Designing a minibinder against immunodominant antigen B

The target is immunodominant antigen B, from the Terrabacteria group of bacteria, and the chain shown may be just one domain of it. The binding site spans several strands and their neighboring loops.

Target sequence: MKKLSKIVLASSIVFGTVLGANVVNGEGIEKQAEAAQTPWYNYNGYTAPSSNFVLDKNFKTALKYDNVKINGYKLTSNKSAASNEVKVYDQIFYKVSNHKADQVAFNLDGRTVTPQKLINVYGQPVEKPVETAVGKVYKYKVGNKTVQFFVDKGHVYRAQINS

Starting binder, 89 residues: QISVSFKPTAEQLEKVKEAAREILEENGGEDEEEVERIEELLDEAAEQIEENGGEIDPDLGNDLIFHIFEYFMKYRQIDLLLNILEVPQ

Predicted complex (target, then binder):
Amino acid sequence: MKKLSKIVLASSIVFGTVLGANVVNGEGIEKQAEAAQTPWYNYNGYTAPSSNFVLDKNFKTALKYDNVKINGYKLTSNKSAASNEVKVYDQIFYKVSNHKADQVAFNLDGRTVTPQKLINVYGQPVEKPVETAVGKVYKYKVGNKTVQFFVDKGHVYRAQINS
Amino acid sequence: QISVSFKPTAEQLEKVKEAAREILEENGGEDEEEVERIEELLDEAAEQIEENGGEIDPDLGNDLIFHIFEYFMKYRQIDLLLNILEVPQ
């Protein structure tokens, strides 16, 4: 990191939209200088104690480009009929390979992320949420991914991301 | 440490119980102990709904919701679970 050109992780190359890449540990954010690449986002650690990363527009943009990694698993758009469930920290992945998953579910802290904050970042859900046995579910289409946020008592407590 | 309100109807609890048992049978009985635990929690929840005017103890509801999410996700049946709970798809 501290060598010559401040080597970077991936970023997009787009005139007027080149953004830095972020590596987010469950307690903090590290910005890195980067070469021109597609947008990407790497999250490490527990999701419940540091739930606000789902509100980062860089996270949303990286989802759109299939470039999100959570705890070593890249969230891919390819589904596999035969994937193994694996638990890492407070996340559950469906593996399609050693470093790729087609689905992740994870806990949030139930106090940081609100429906209004979701709307500010993701817009209106694909259909109006209704109260269910498990709360209101805010559903979004981000690129080829479906993102569902489960809301109880005005706060998001669970998220699912699947291709 | 997450505390979540689970607010099912008795009919939804019975459908979850039936679905969990069917998944178990279709998968060779592998997780019988977990399904028995889920069934016990569902039965306790159904009793509380009948006896207490529709409310489930928060700790029971919280344990139940995460156990059923985990079980149904394990067998790629989360969409079935969400349909039973009437979450729009």

All structures and outcomes here are model predictions, and none has been checked by experiment. Each variant is built from and compared with the reference, the best design up to that point.

What does F6→W/F72→W/M73→E do to the starting design? Computed binding falls sharply, and the variant has no reliable placement. In the reference, loop residue F6 rests against the target's A133 and V134, while in helix 3, F72 grazes target Y94 and M73 meets Y94 and A105. Added bulk or a charge in these nonpolar contacts could be responsible.

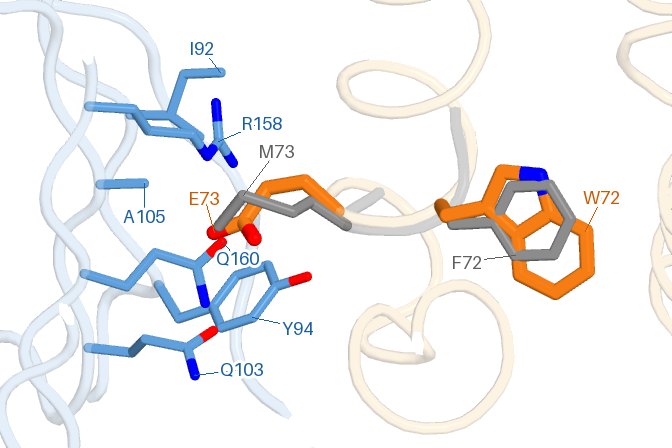
M73→E and F72→W laid onto the earlier pose near target Y94 and A105, with old side chains gray, new ones orange and target residues blue. The close-ups each come from a single predicted structure, whose polar contacts are dashed; the text follows the consensus of the predictions, so the two can differ.

How does R76→E fare? It ranks far lower, with no dependable pose. R76, in the loop after helix 3, lies against the target's Y94 and forms a salt bridge with its D102. Glutamate would probably turn that attraction into repulsion.

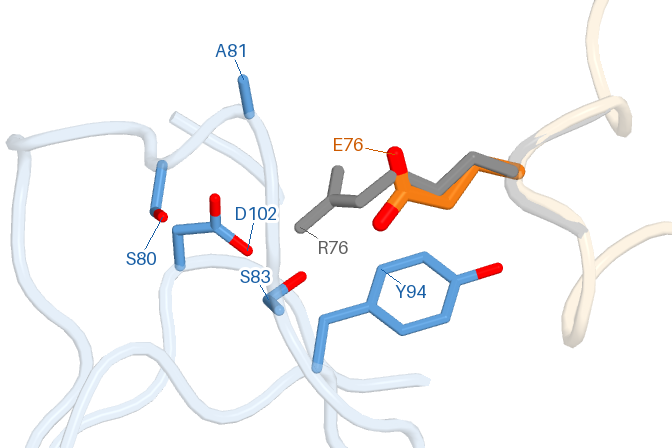
R76→E laid onto the earlier pose, with target Y94 and D102.

What about V4→S/R76→K/Q77→S? Predicted binding is much weaker, and the pose is again uncertain. Lysine keeps the charge of R76 but has less reach, and serine gives up the nonpolar surface that loop residue V4 presents to target D152 and Y157. Q77, in helix 4, has no lasting contact. The three effects cannot be separated.

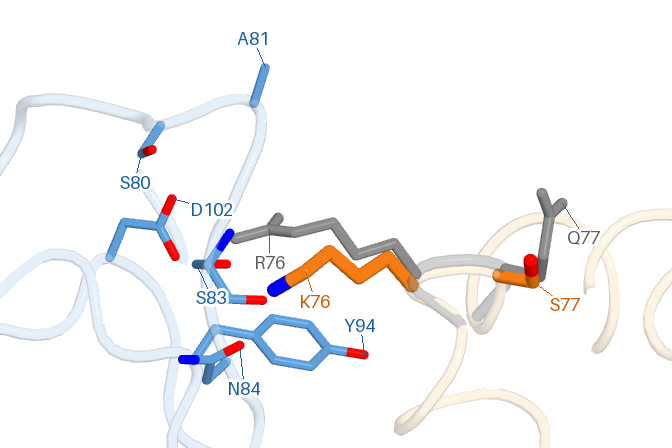
R76→K and Q77→S laid onto the earlier pose, with target S80, Y94 and D102.

What happens with Q12→W in helix 1? Computed binding drops steeply. Glutamine only brushes the target's A133, whereas tryptophan settles against it. Binder L85 gains contact with target V134, and binder S3 loses its backbone hydrogen bond to target K153. These small changes do not explain so large a loss.

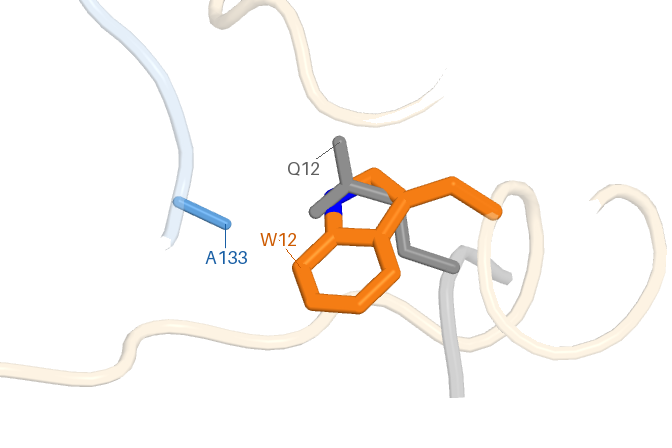
Q12→W beside target A133.

How does K7→P affect the design? The variant ranks much lower and cannot be placed with confidence. Loop residue K7 makes a backbone-to-backbone hydrogen bond with the target's A133. Proline lacks an amide hydrogen and restricts the backbone, either of which could disrupt that pairing.

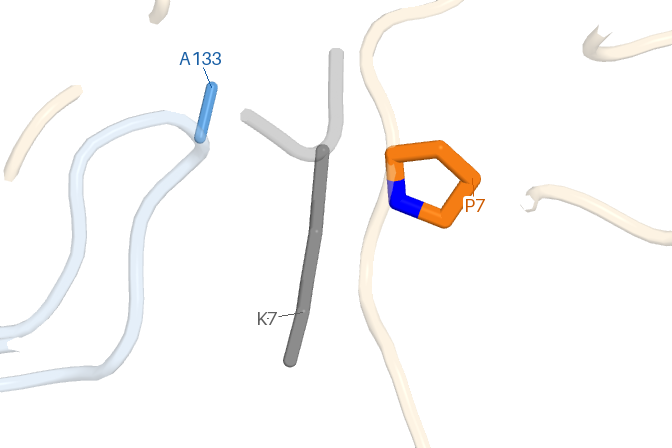
K7→P laid onto the earlier pose, beside target A133.

What follows from F69→I in helix 3? The binder is predicted to bind far more weakly. Phenylalanine touches the target's V134, F150 and R158. Isoleucine misses V134, and binder S3 loses its bond to target K153. A smaller, branched side chain probably fills this space less well than a flat ring.

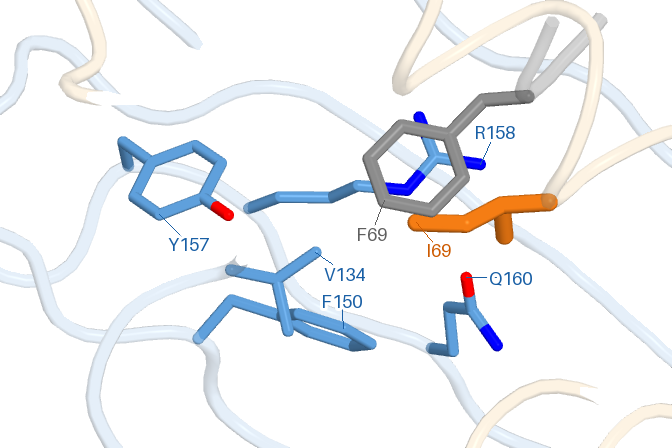
F69→I among target V134, F150 and R158.

And F69→H/L85→Q/V87→T? Computed binding goes far down, and the binder shifts. H69 keeps target F150 and hydrogen-bonds to Q160, but leaves V134 and R158. Q85, in helix 4, adds a backbone bond to target A133, while loop residue T87 trades target T132 and V137 for E131. The new polar bonds apparently fail to repay the lost nonpolar contacts.

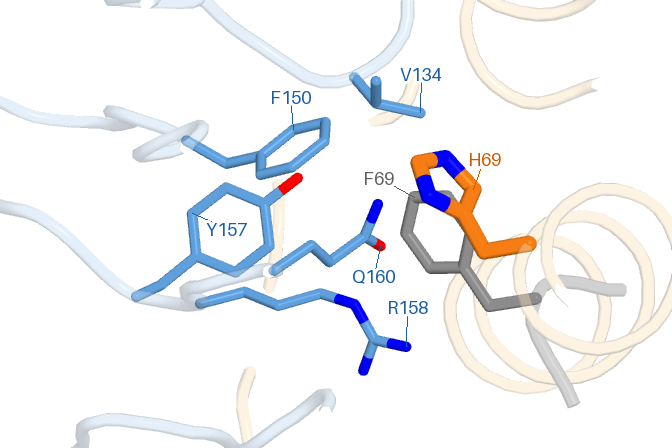
F69→H with target V134, F150, R158 and Q160.

Where does S3→R/E32→A/M73→F land? It ranks higher and becomes the reference. F73 spreads beyond methionine's partners, target Y94 and A105, to reach I92, F93, Q103 and V104. Loop residue R3 loses the bond to target K153 and only skims D152, and position 32, in helix 2, has no stable contact before or after. The broad ring is the likeliest cause, though it is not tested alone.

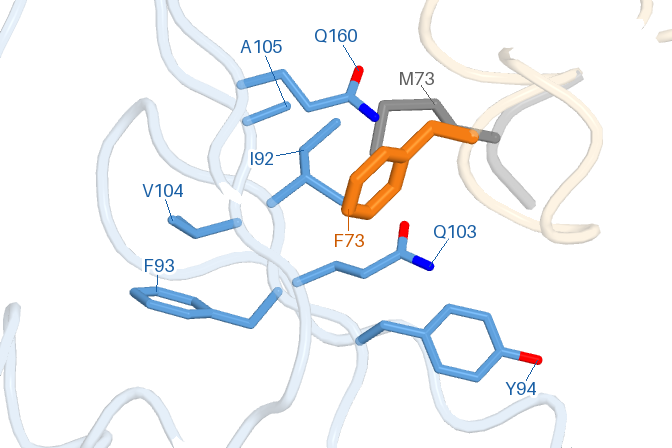
M73→F with target I92, Y94, Q103, V104 and A105.

What does F6→L do? Predicted binding weakens greatly. Leucine retains the target's V134 but not A133, and binder V4 loses touch with target D152. The ring may be needed to cover both residues and steady the binder's first loop.

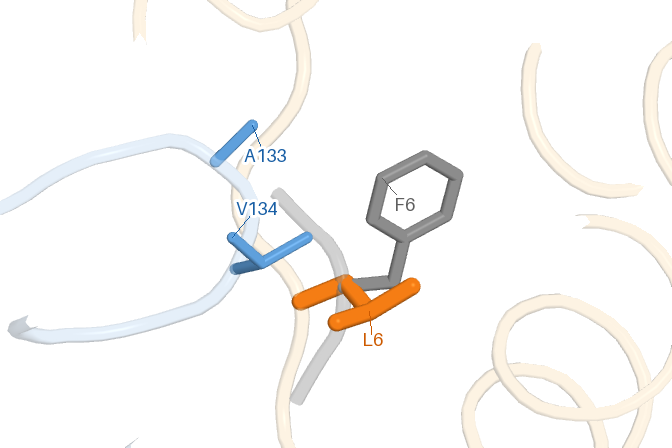
F6→L with target A133 and V134.

What is the effect of P88→Y, near the C-terminus? The ranking is about the same, so the reference stays. Proline rests against the target's V130, while tyrosine finds no regular partner, and contacts around binder residues 73 to 76 rearrange. The V130 contact seems to matter little.

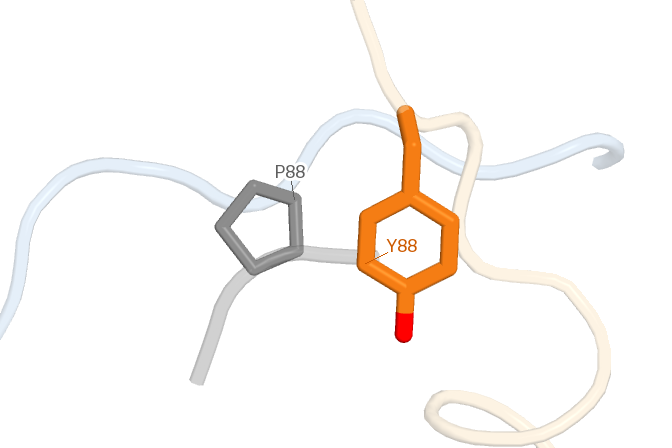
P88→Y with the old binder laid onto the new pose, and no target residue close enough to draw.

How does P8→I turn out? Computed binding is far lower, with no trustworthy pose. P8 makes only glancing contact with the target's A133, which does not account for the result. Its rigidity may help shape the binder's first loop.

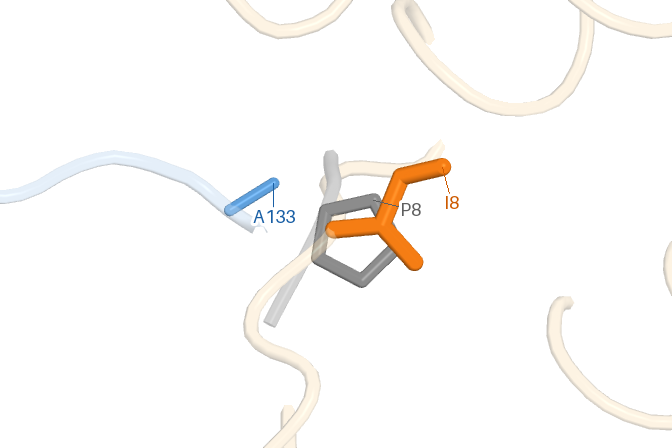
P8→I beside target A133.

What comes of V4→N/F69→I/L85→G? The variant ranks lower, and its pose moves. N4 only grazes target D152 and K153, and G85 makes a backbone bond to target A133 with no side chain to lay against it. I69 keeps all of phenylalanine's partners this time, but binder S5, F6 and K7 each lose a contact. A loosened first loop may explain the decline.

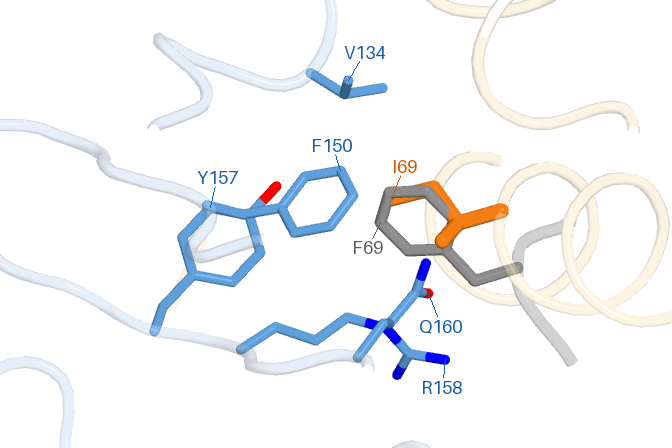
F69→I with target V134, F150 and R158.

What does I78→M do in helix 4? Computed binding goes up, and this variant becomes the reference. Both side chains lie against the target's Q160, so the contacts do not explain the gain. Flexible, unbranched methionine may fit more easily, and it generally suits helices better.

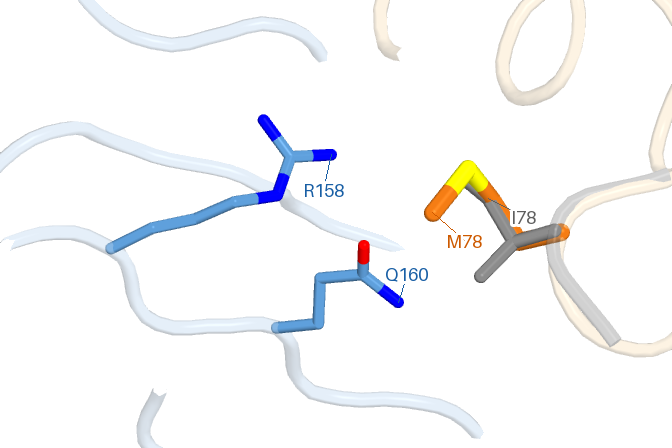
I78→M with target R158 and Q160.

How does I2→V/L82→K/Q89→M compare? It is predicted to bind more weakly. At the N-terminus, V2 keeps target D109 but gives up N107 and L108. In helix 4, K82 leaves target F150 for V137 and a salt bridge with E127. M89 loses the terminal backbone bond to target K139. Together, these losses seem to outweigh the new charge pair.

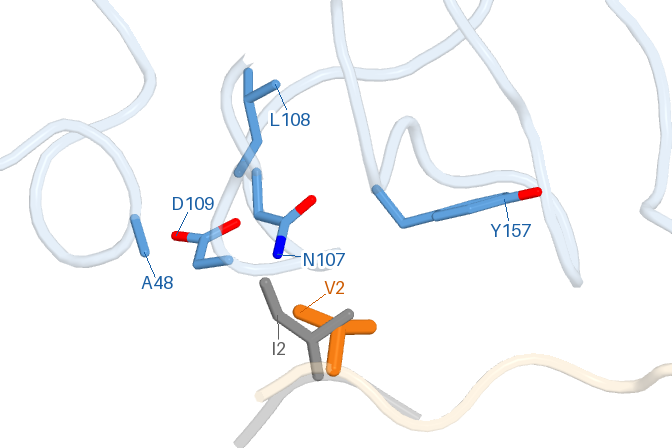
I2→V with target N107, L108 and D109.

What happens with L85→E alone? The variant ranks far lower. Glutamate still touches the target's A133 and adds a backbone bond to it, but the binder moves and its K7 loses its own bond to A133. Glutamine and glycine here also come with shifted poses, suggesting that leucine helps seat helix 4.

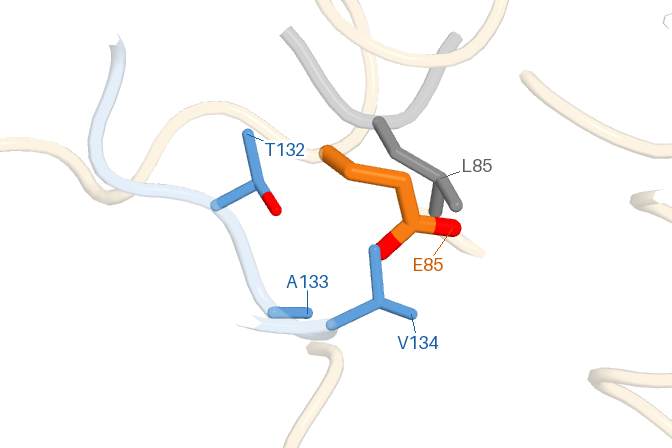
L85→E with target T132, A133 and V134.

What does F6→L do in the current reference? Once again, computed binding falls a long way. Leucine misses target A133 as before, and now binder I2 and I65 lose target D109 and V134, respectively. The repeat supports a need for phenylalanine's larger surface.

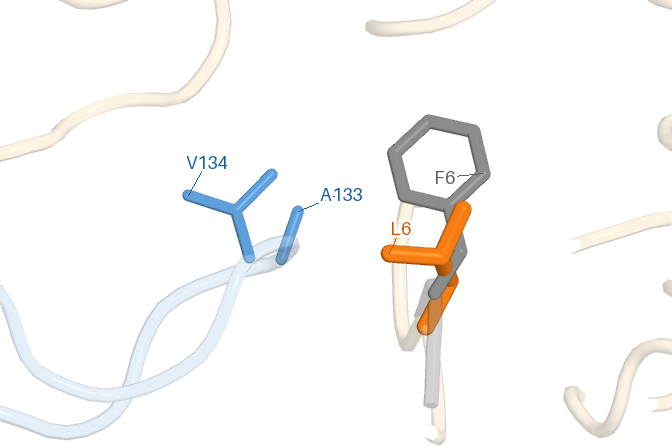
F6→L in the later reference, with target A133 and V134.

What about I2→N/F69→Y/F73→L? Predicted binding is far weaker, and no credible pose emerges. Asparagine makes position 2 polar beside target L108, tyrosine adds a hydroxyl near target V134 and F150, and leucine shrinks the side chain covering target Y94 and A105. Any of these could contribute.

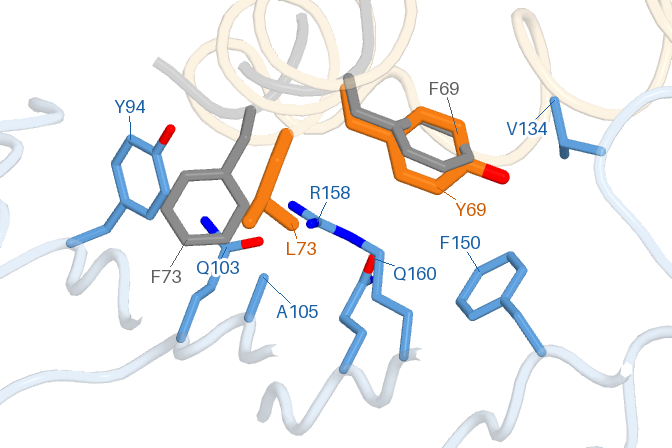
F73→L and F69→Y with target Y94, A105, V134 and F150.

What does E70→R do in helix 3? The variant is predicted to bind more tightly and becomes the reference. Glutamate pairs with the target's K87 but sits near the like charge of the target's E85. Arginine instead forms a salt bridge with that E85 and keeps contact with target I92. Binder F73 leaves I92, reaches target Q160 and N162, and makes a backbone bond to Q103. Replacing repulsion with attraction probably drives the gain.

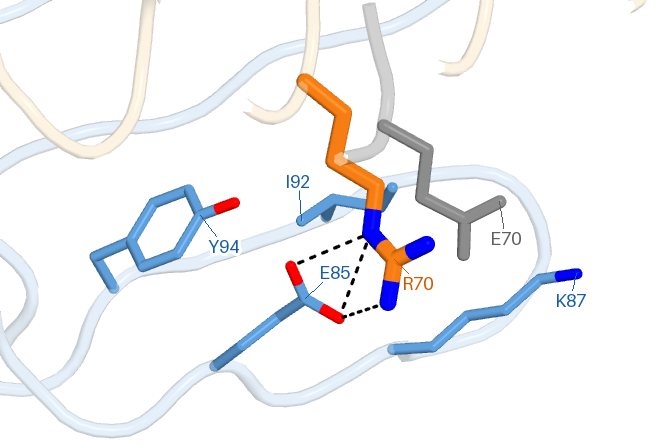
E70→R with target E85, K87 and I92.

This last variant is the best design overall. It carries S3→R/E32→A/E70→R/M73→F/I78→M, ranks far higher than the start and has a confidently predicted interface.

Final sequence: QIRVSFKPTAEQLEKVKEAAREILEENGGEDAEEVERIEELLDEAAEQIEENGGEIDPDLGNDLIFHIFRYFFKYRQMDLLLNILEVPQ

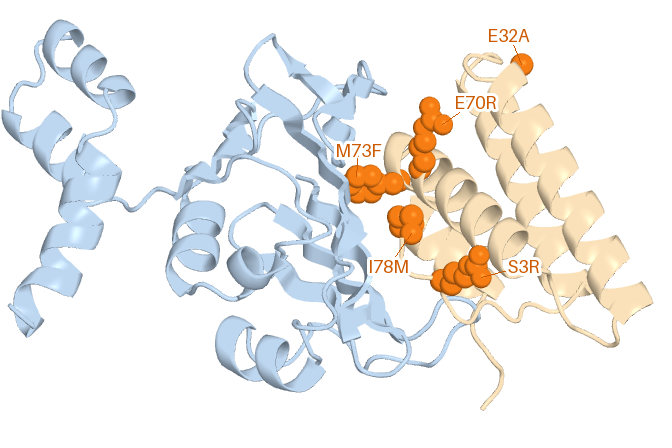
The final complex, with the target pale blue, the binder pale orange and side chains that differ from the start as orange spheres.

For this target, the predictions favor phenylalanine at binder position 6, over target A133 and V134, and at 69, against target V134, F150 and R158. They also favor it at 73, across target Y94 and Q103 to A105, although that evidence comes from combined mutations. Around these rings, they favor methionine at 78 near target Q160, leucine at 85 against target A133 and, less certainly, nonpolar residues at 2, 4 and 82. Arginine suits 70 and 76, facing the target's acidic E85 and D102, while position 88 tolerates tyrosine.

The predictions argue against shrinking the rings at 6 and 69, placing glutamate at 76 or 85, putting tryptophan at 12, and adding proline at 7 or removing it from 8. They also warn against trading nonpolar contact for a new hydrogen bond or salt bridge.